Designing a minibinder for peptidyl-tRNA hydrolase

The target is a peptidyl-tRNA hydrolase from Agaricomycotina fungi. The site consists mainly of two loops and the residues bordering them, and the binder is a helical protein of 75 residues.

Target sequence: MLARTLRRMSTQVKTVASGATGAAEGEGSAPKPTGLVMQIVVRRDLMTTHDWPVGPLMAQAAHAASAVQHLHAEHPDMKRYLAGDDGRGWMSMRKALLEVADEDALQRLHASLDKAGIPHHLWVEEPEHFPTALALVPNKRGKAVKRALDEAGATLWK

Starting binder: MTEFERRAARVRELYRRLEAEGAAGLSLAEMMELREITIGLREARDAAPEPDPELQAILELGLAVYAELRKHYGV

This is the structural model for those sequences.
Amino acid sequence: MLARTLRRMSTQVKTVASGATGAAEGEGSAPKPTGLVMQIVVRRDLMTTHDWPVGPLMAQAAHAASAVQHLHAEHPDMKRYLAGDDGRGWMSMRKALLEVADEDALQRLHASLDKAGIPHHLWVEEPEHFPTALALVPNKRGKAVKRALDEAGATLWK
Amino acid sequence: MTEFERRAARVRELYRRLEAEGAAGLSLAEMMELREITIGLREARDAAPEPDPELQAILELGLAVYAELRKHYGV
């Protein structure tokens, strides 16, 4: 009896404390989504032409994501993507996995992103020494990002 | 023996074992060794003042062996 009453009172006290004004009510609400998405682009031809199994293919996406996170750790959008408003942004990191046809398409995307000043990282796999994937710093997929992806023929990996 | 000769002999040995025993006959440690050898061969090719067909052939053989090990080990 008493334990159930104390739990009810604790919940109600938290609720009552937050209800003084409209600004105060915002303190108890869930953090707003960042709206940031990391696009990861992987070459389809690694699977179809180079006969790579799915494990190494997935590793390319992981390489690109880890590298862009490391190399751009100080970028404001990267910090916000990982921390969010409450230090827990990493629990809701959104990633979009895209494909492009081949190395030429990936290099064109890289060049377009560079020209547009869009921060990203191109992963070069060893020992083959060719690019396999790239990852963009998390972003809200603005017009410049969309255009670069569309021009390279980047589509969702299916 | 030159560095190239050592690398080439090792690549050929790993290739012979791949043919005889399949990828399961080569260890992950040997795969990592081959990775280093193959990087070194590419660097030597890129530093060479003229194309070296034997160097290129050994580099390609190393990459072919590595591709089979990548399939086997999933890395």
């Amino acid at each position: 009896m008493l334990a159930r009453t104390l739990r009810r009172m604790s919940t109600q006290v938290k609720t009552v404390a937050s209800g003084a004004t409209g600004a105060a009510e915002g303190e108890g609400s869930a953090p707003k989504p960042t709206g940031l998405v990391m696009q990861i682009v992987v070459r389809r031809d690694l699977m179809t032409t180079h006969d790579w199994p799915v494990g190494p293919l997935m590793a390319q996406a992981a390489h690109a994501a880890s590298a862009v996170q490391h190399l751009h750790a100080e970028h404001p959008d990267m910090k916000r993507y990982l921390a969010g408003d409450d230090g827990r942004g990493w629990m809701s990191m959104r990633k979009a996995l895209l494909e492009v046809a081949d190395e030429d398409a990936l290099q064109r995307l890289h060049a377009s992103l560079d020209k547009a000043g869009i921060p990203h990282h191109l992963w070069v796999e060893e020992p083959e020494h060719f690019p396999t994937a790239l990852a963009l710093v998390p972003n809200k997929r603005g017009k410049a990002v969309k255009r670069a992806l569309d021009e390279a023929g980047a589509t969702l990996w299916k | 023996m030159t560095e190239f000769e050592r690398r080439a002999a090792r690549v050929r040995e790993l290739y012979r074992r791949l043919e005889a025993e399949g990828a399961a006959g080569l260890s992950l440690a040997e795969m990592m060794e081959l990775r280093e050898i193959t990087i070194g061969l590419r660097e030597a090719r890129d530093a060479a003042p003229e194309p070296d067909p034997e160097l290129q052939a050994i580099l390609e053989l190393g990459l072919a062996v590595y591709a089979e090990l990548r399939k086997h080990y999933g890395v």

One part of the site includes target D51, W52, P53, G55 and P56. The other runs from target E125 to H129, where P127 sits among three glutamates. All structures and outcomes here come from computational prediction, not measurement. Each candidate is made from the best design so far, called the template, and is compared with it. Replacements are always in the binder.

1. Can R70N+K71H+G74Y out-bind the template? No, it is predicted to fall far short. In the template's third helix, R70 forms salt bridges with target E125 and E128 and lies against W52 and P56, while binder K71 pairs with target D51. Asparagine and histidine are shorter and largely uncharged, and tyrosine adds bulk where G74, in the binder's tail, grazes target G55 and P56. No reliable pose emerges, so lost charge pairing is only a likely cause.

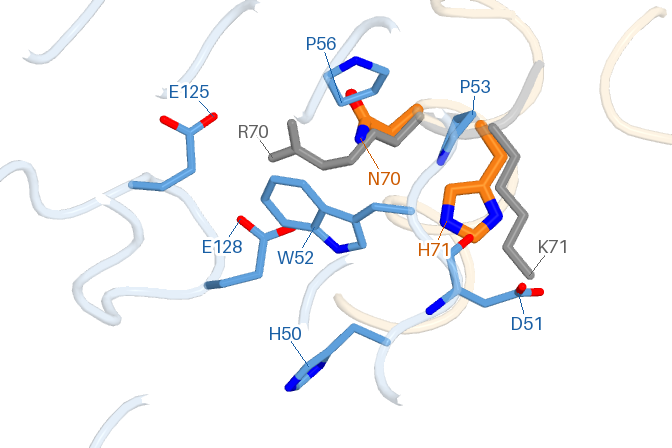
R70N+K71H on the template's pose near target D51, W52, E125 and E128, with old side chains gray, new ones orange and target residues blue. The close-ups each come from a single predicted structure, whose polar contacts are dashed; the text counts only contacts that most of the models share.

2. What is the net effect of I39L+D52S? A net loss in predicted binding. Leucine in the second helix meets target E126 and P127 as isoleucine does, and binder loop position 52 has no lasting contact either way. Binder R42 gains a hydrogen bond to the backbone of target P127, but binder T38 loses its packing on that proline, suggesting a shifted fit.

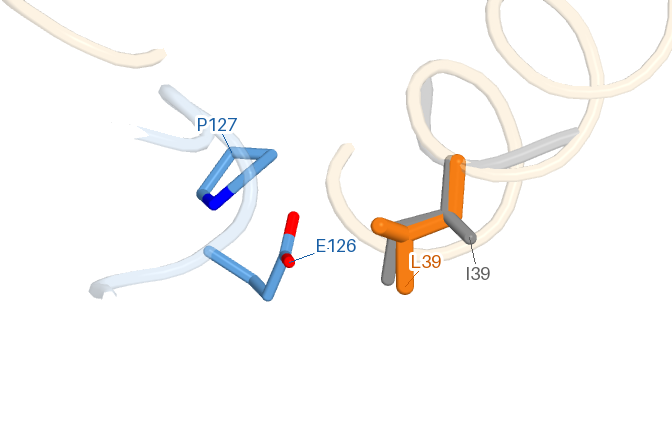
I39L beside target E126 and P127, with the template laid onto the candidate's pose.

3. Would you keep Y66V+R70V+K71F or drop it? Drop it; modelled binding suffers badly. In the third helix, a small valine replaces the ring that rests on target P127, and nonpolar side chains replace the partners of target D51, E125 and E128. The binder cannot be placed with confidence, plausibly because it gives up both packing and charge.

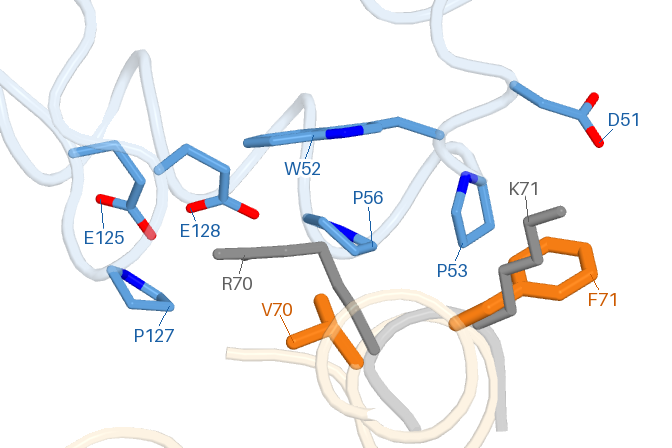
R70V+K71F on the template's pose, near target D51, W52, E125 and E128.

4. Should R35A+R42V bind worse than the template? Yes, it is expected to bind far worse. In the second helix, R35 leans on target P127, and binder R42 pairs with target E126 while resting against H129. Alanine and valine have neither the reach nor the charge of arginine, which may explain why no dependable pose appears.

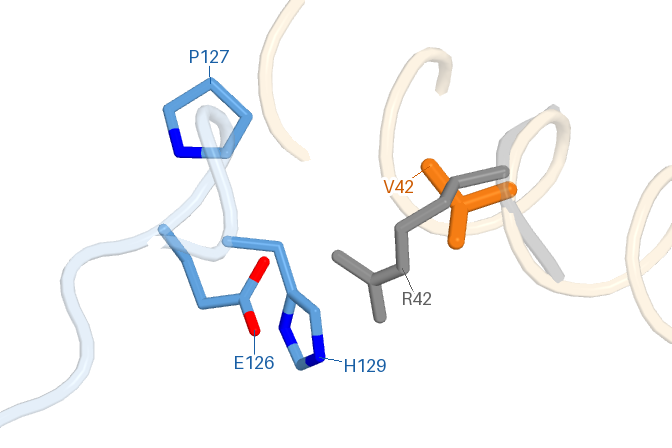
R42V on the template's pose, near target E126, P127 and H129.

5. Should I worry about I39N+R70V? Yes, binding is predicted to worsen sharply. Polar asparagine replaces the isoleucine lying against target E126 and P127, and valine cannot form the salt bridges to target E125 and E128. The pose is uncertain, and either replacement could be responsible.

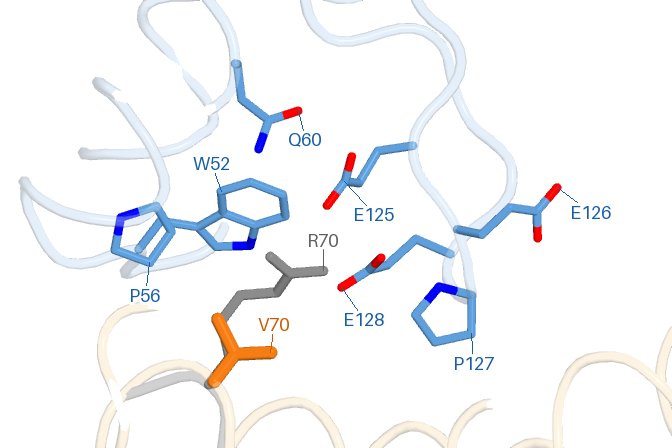
R70V on the template's pose, near target W52, P56, E125 and E128.

6. Is R42Y+R70M a stronger binder? No, it is predicted to be much weaker. Both new side chains are large enough to pack, but neither offers a positive charge to target E125, E126 or E128. With no convincing pose, bulk alone seems a poor substitute for this pair of arginines.

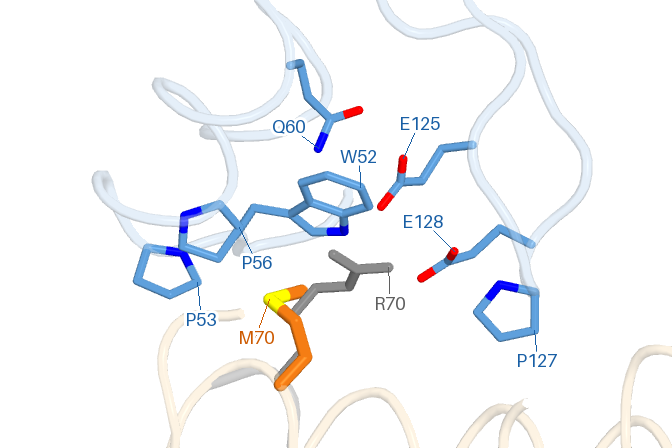
R70M on the template's pose, near target W52, P56, E125 and E128.

7. Can L63V+Y66Q out-bind the template? No, its computed binding falls far short. L63 and Y66, about a turn apart in the third helix, both press on target P127. Valine is shorter and glutamine lacks an aromatic face. The pose becomes unreliable although every charged residue remains, suggesting that nonpolar cover for the proline matters too.

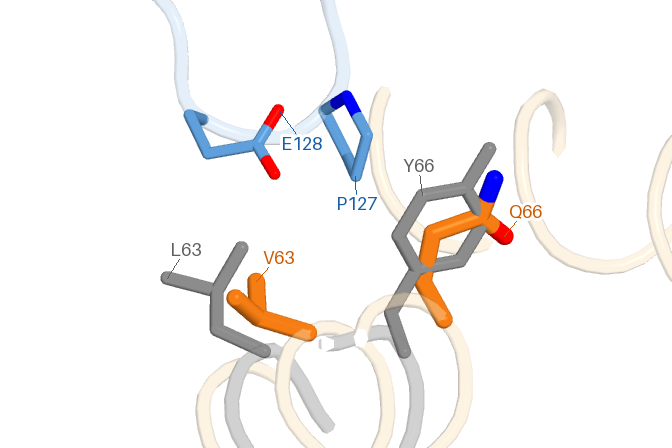
L63V+Y66Q beside target P127 and E128.

8. What is the net effect of A20E+G74P? Essentially none on predicted binding. Position 20 in the first helix stays out of steady contact, and proline in the tail grazes target G55 and P56 as glycine does. Binder K71 loses its salt bridge to target D51, hinting that this pairing is dispensable here.

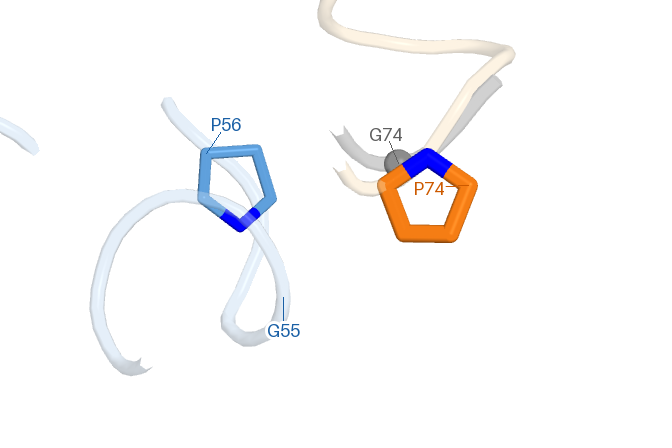
G74P beside target G55 and P56.

9. Would you keep R35H+R70V+G74I or drop it? Drop it; predicted binding suffers greatly. Histidine shortens a side chain that reaches target P127, valine removes the charge facing target E125 and E128, and isoleucine enlarges the tail near target P56. Losing R70 is again a suspect, but there is no trustworthy pose and the effects cannot be separated.

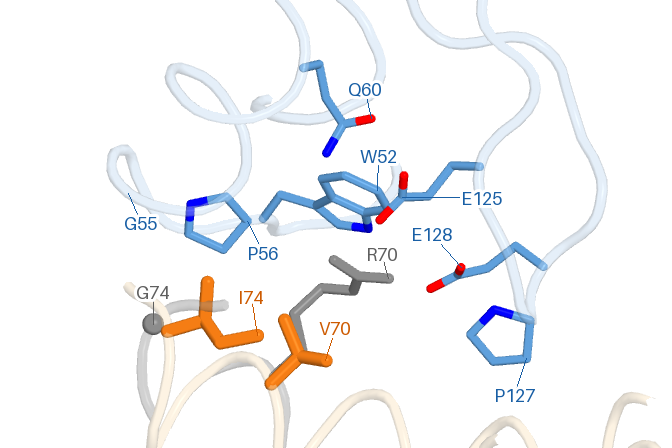
R70V+G74I on the template's pose, near target W52, G55, P56, E125 and E128.

10. Should R70L+K71M bind worse than the template? Yes, far worse in the prediction. Leucine and methionine resemble the hydrocarbon stems that lie against target W52 and D51, but lack the charged tips. No clear pose forms, consistent with an acidic surface that is poorly served by nonpolar partners.

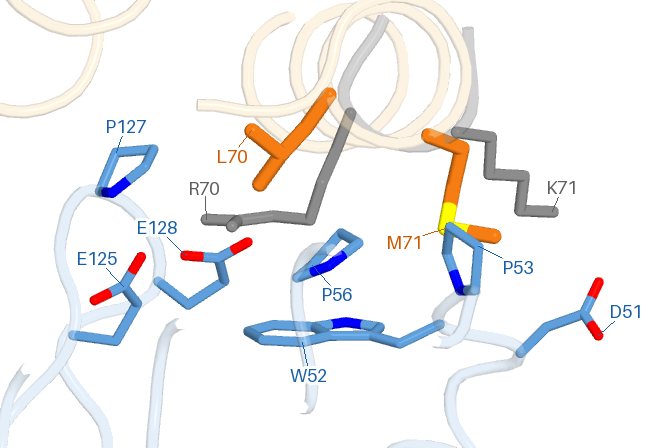
R70L+K71M on the template's pose, near target D51, W52, E125 and E128.

11. Is R42V+R70K a cause for concern? Yes, a large drop in binding is predicted, with no settled pose. Valine removes the salt bridge to target E126. Lysine keeps the charge at binder position 70 but lacks arginine's broad head, which may help span target E125 and E128. Because R42V comes with it, lysine's own effect is unknown.

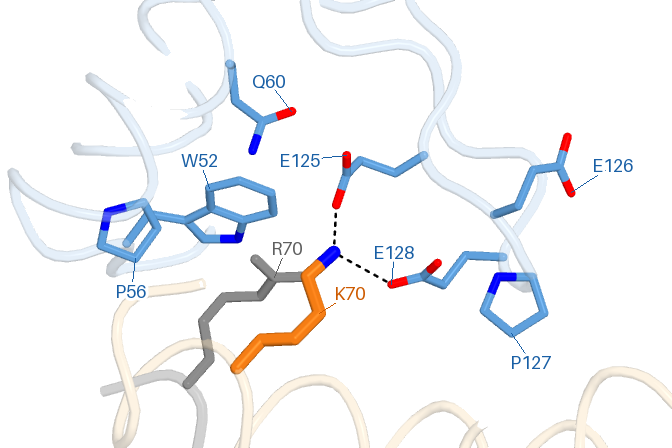
R70K near target W52, E125, E126 and E128.

12. Is K71E+G74L a stronger binder? No, it is modelled as much weaker. Glutamate puts a negative charge where lysine pairs with target D51, and leucine adds bulk near target P56. The pose is unresolved. Since candidate 8 tolerates losing that salt bridge, repulsion or crowding seems likelier than the missing bridge alone.

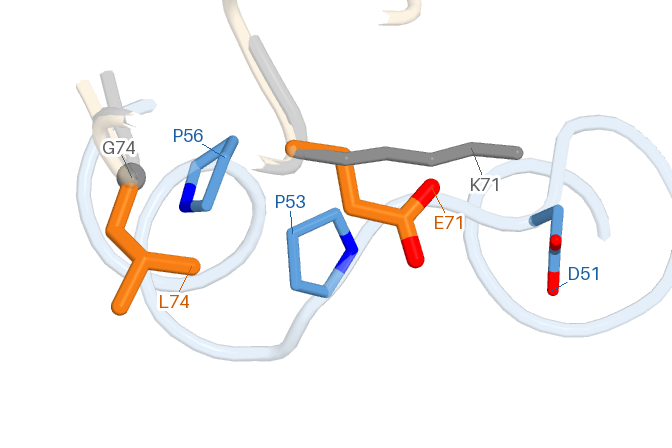
K71E+G74L on the template's pose, near target D51, P53 and P56.

13. Can T38I+G74S out-bind the template? Yes, the prediction says it can, and it becomes the new template. Isoleucine in the second helix keeps threonine's contact with target P127 while offering a more nonpolar surface, which may suit the ring. Serine brushes target P53 as well as G55 and P56, and binder L63 gains packing against target E128. Neither replacement can take sole credit.

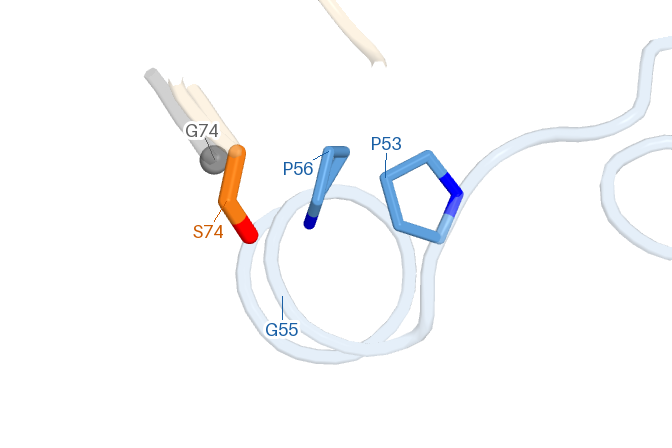
G74S beside target P53, G55 and P56.

14. What is the net effect of M31A+V75I? A net gain in predicted binding, so both are carried forward. Position 31 in the second helix has no persistent contact, and the terminal isoleucine only skims target P56, like valine. Elsewhere, binder I39 picks up packing on target E126, and binder R70 trades contact with target P56 for a hydrogen bond to the E126 backbone. The benefit may therefore be indirect.

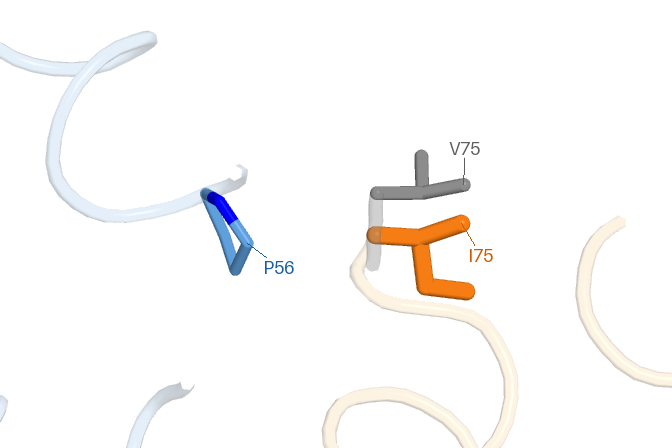
V75I beside target P56.

15. Would you keep Y66F+I75W or drop it? Drop it; computed binding suffers heavily. Phenylalanine still rests on target P127, and tryptophan, despite its size, only skims target P56. However, binder R70 loses its hydrogen bond to target E126, and binder L63 and K71 lose packing on target E128 and D51, respectively. The missing hydroxyl or the larger tail may unsettle the third helix's fit.

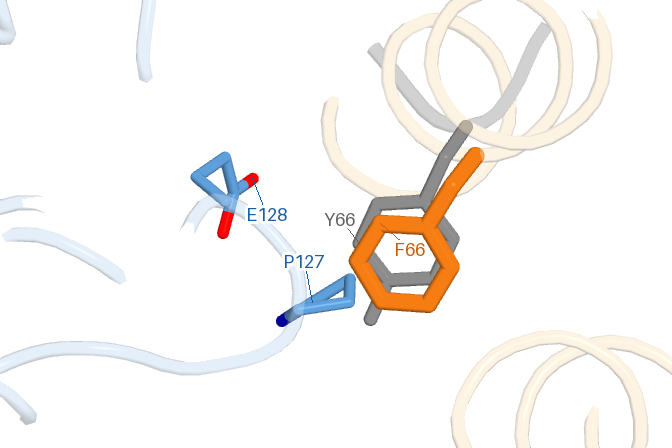
Y66F beside target P127 and E128.

16. Should R17V+L55N bind worse than the template? No, it is expected to bind about the same, and the template stays. These positions in the first and third helices make no sustained target contact before or after, which fits the outcome.

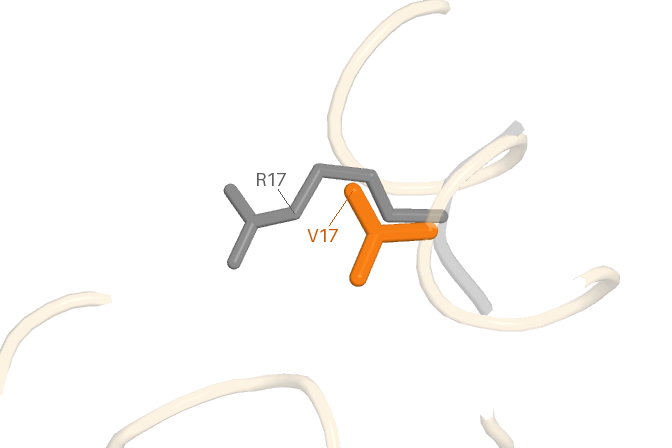
R17V, with no target residue close enough to be drawn.

17. Should I worry about E3V+Y73H? No, it seems to leave predicted binding alone. Position 3 in the first helix loses a charge and position 73 in the third gets a smaller ring, but neither steadily engages the target in either form. The template is unchanged.

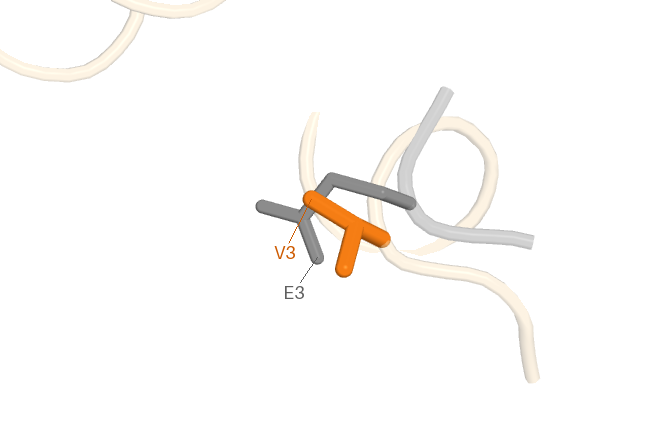
E3V, with no target residue near enough to show.

18. Is A24S+L59R+V65I a stronger binder? Yes, it is predicted to be stronger, and it becomes the template. L59 in the third helix has no stable contact, whereas the longer arginine donates a hydrogen bond to the backbone of target P127. Binder R42 also gains one to target H129. Binder positions 24, in a loop, and 65, in the third helix, remain off the interface, so L59R is the likeliest contributor, though it is not tested alone.

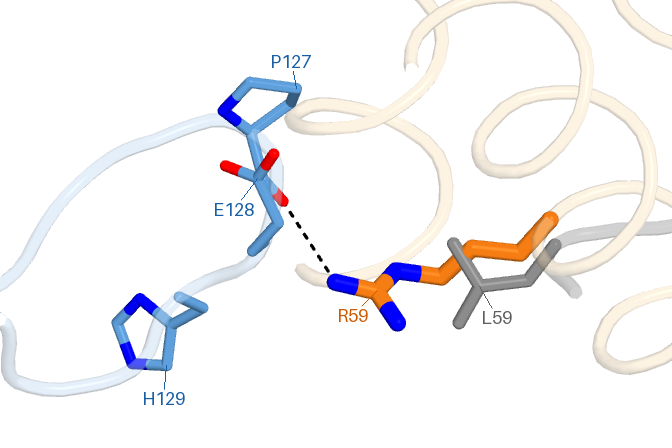
L59R beside target P127, E128 and H129.

19. Can R35E+Y66F out-bind the template? No, it is predicted to fall short. Both positions still touch target P127, and the new glutamate also lies against target E126, where like charges may repel. Y66F is shared with candidate 15, so the lost hydroxyl could also contribute.

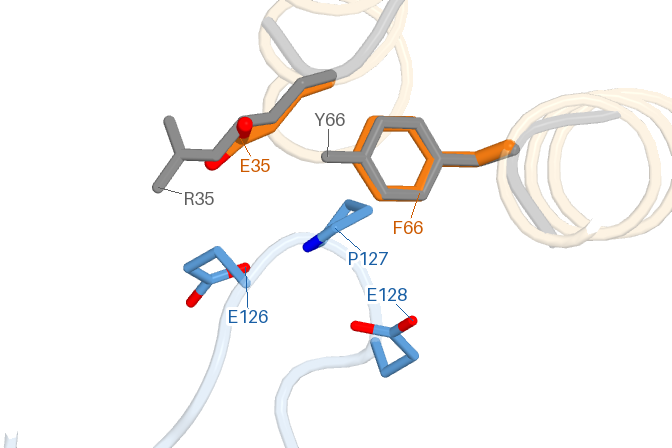
R35E+Y66F beside target E126, P127 and E128.

The best design overall is candidate 18, which carries A24S+M31A+T38I+L59R+V65I+G74S+V75I. Its interface is modelled with confidence, and it is predicted to bind far better than the starting binder.

Final binder: MTEFERRAARVRELYRRLEAEGASGLSLAEAMELREIIIGLREARDAAPEPDPELQAIRELGLAIYAELRKHYSI

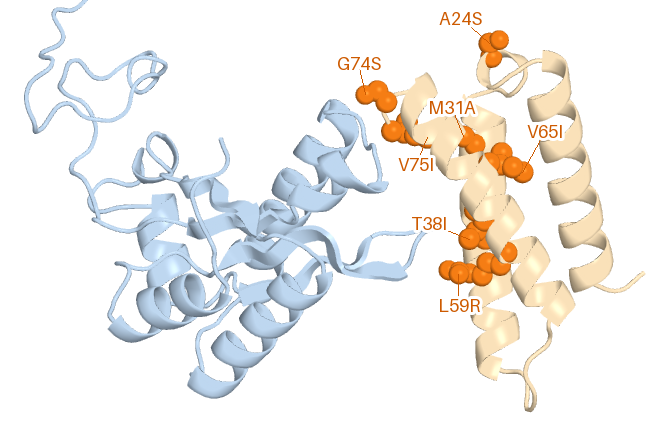
The whole final complex, with the target pale blue, the binder pale orange and side chains that differ from the start as orange spheres.

What does this target want from a binder? The predictions favor a nonpolar cradle for target P127, built from binder I38, I39, L63 and Y66, with R35 alongside. Around it they favor long, positive side chains: R42 for target E126 and H129, R70 for target E125, E128 and W52, and R59 for the backbone of target P127. Binder K71 complements target D51, though its salt bridge appears less essential. The tail makes only light contact, and the favored design has serine at 74 and isoleucine at 75.

The predictions disfavor candidates that replace binder R42 or R70, shrink the cradle or make it polar, put acids at binder positions 35 or 71, or carry large nonpolar residues at 74 or tryptophan at 75. Even the conservative I39L and Y66F appear only in candidates with weaker predicted binding. Since every candidate combines replacements, the overall pattern of packing around the proline and positive charge facing the acids is better supported than any single choice.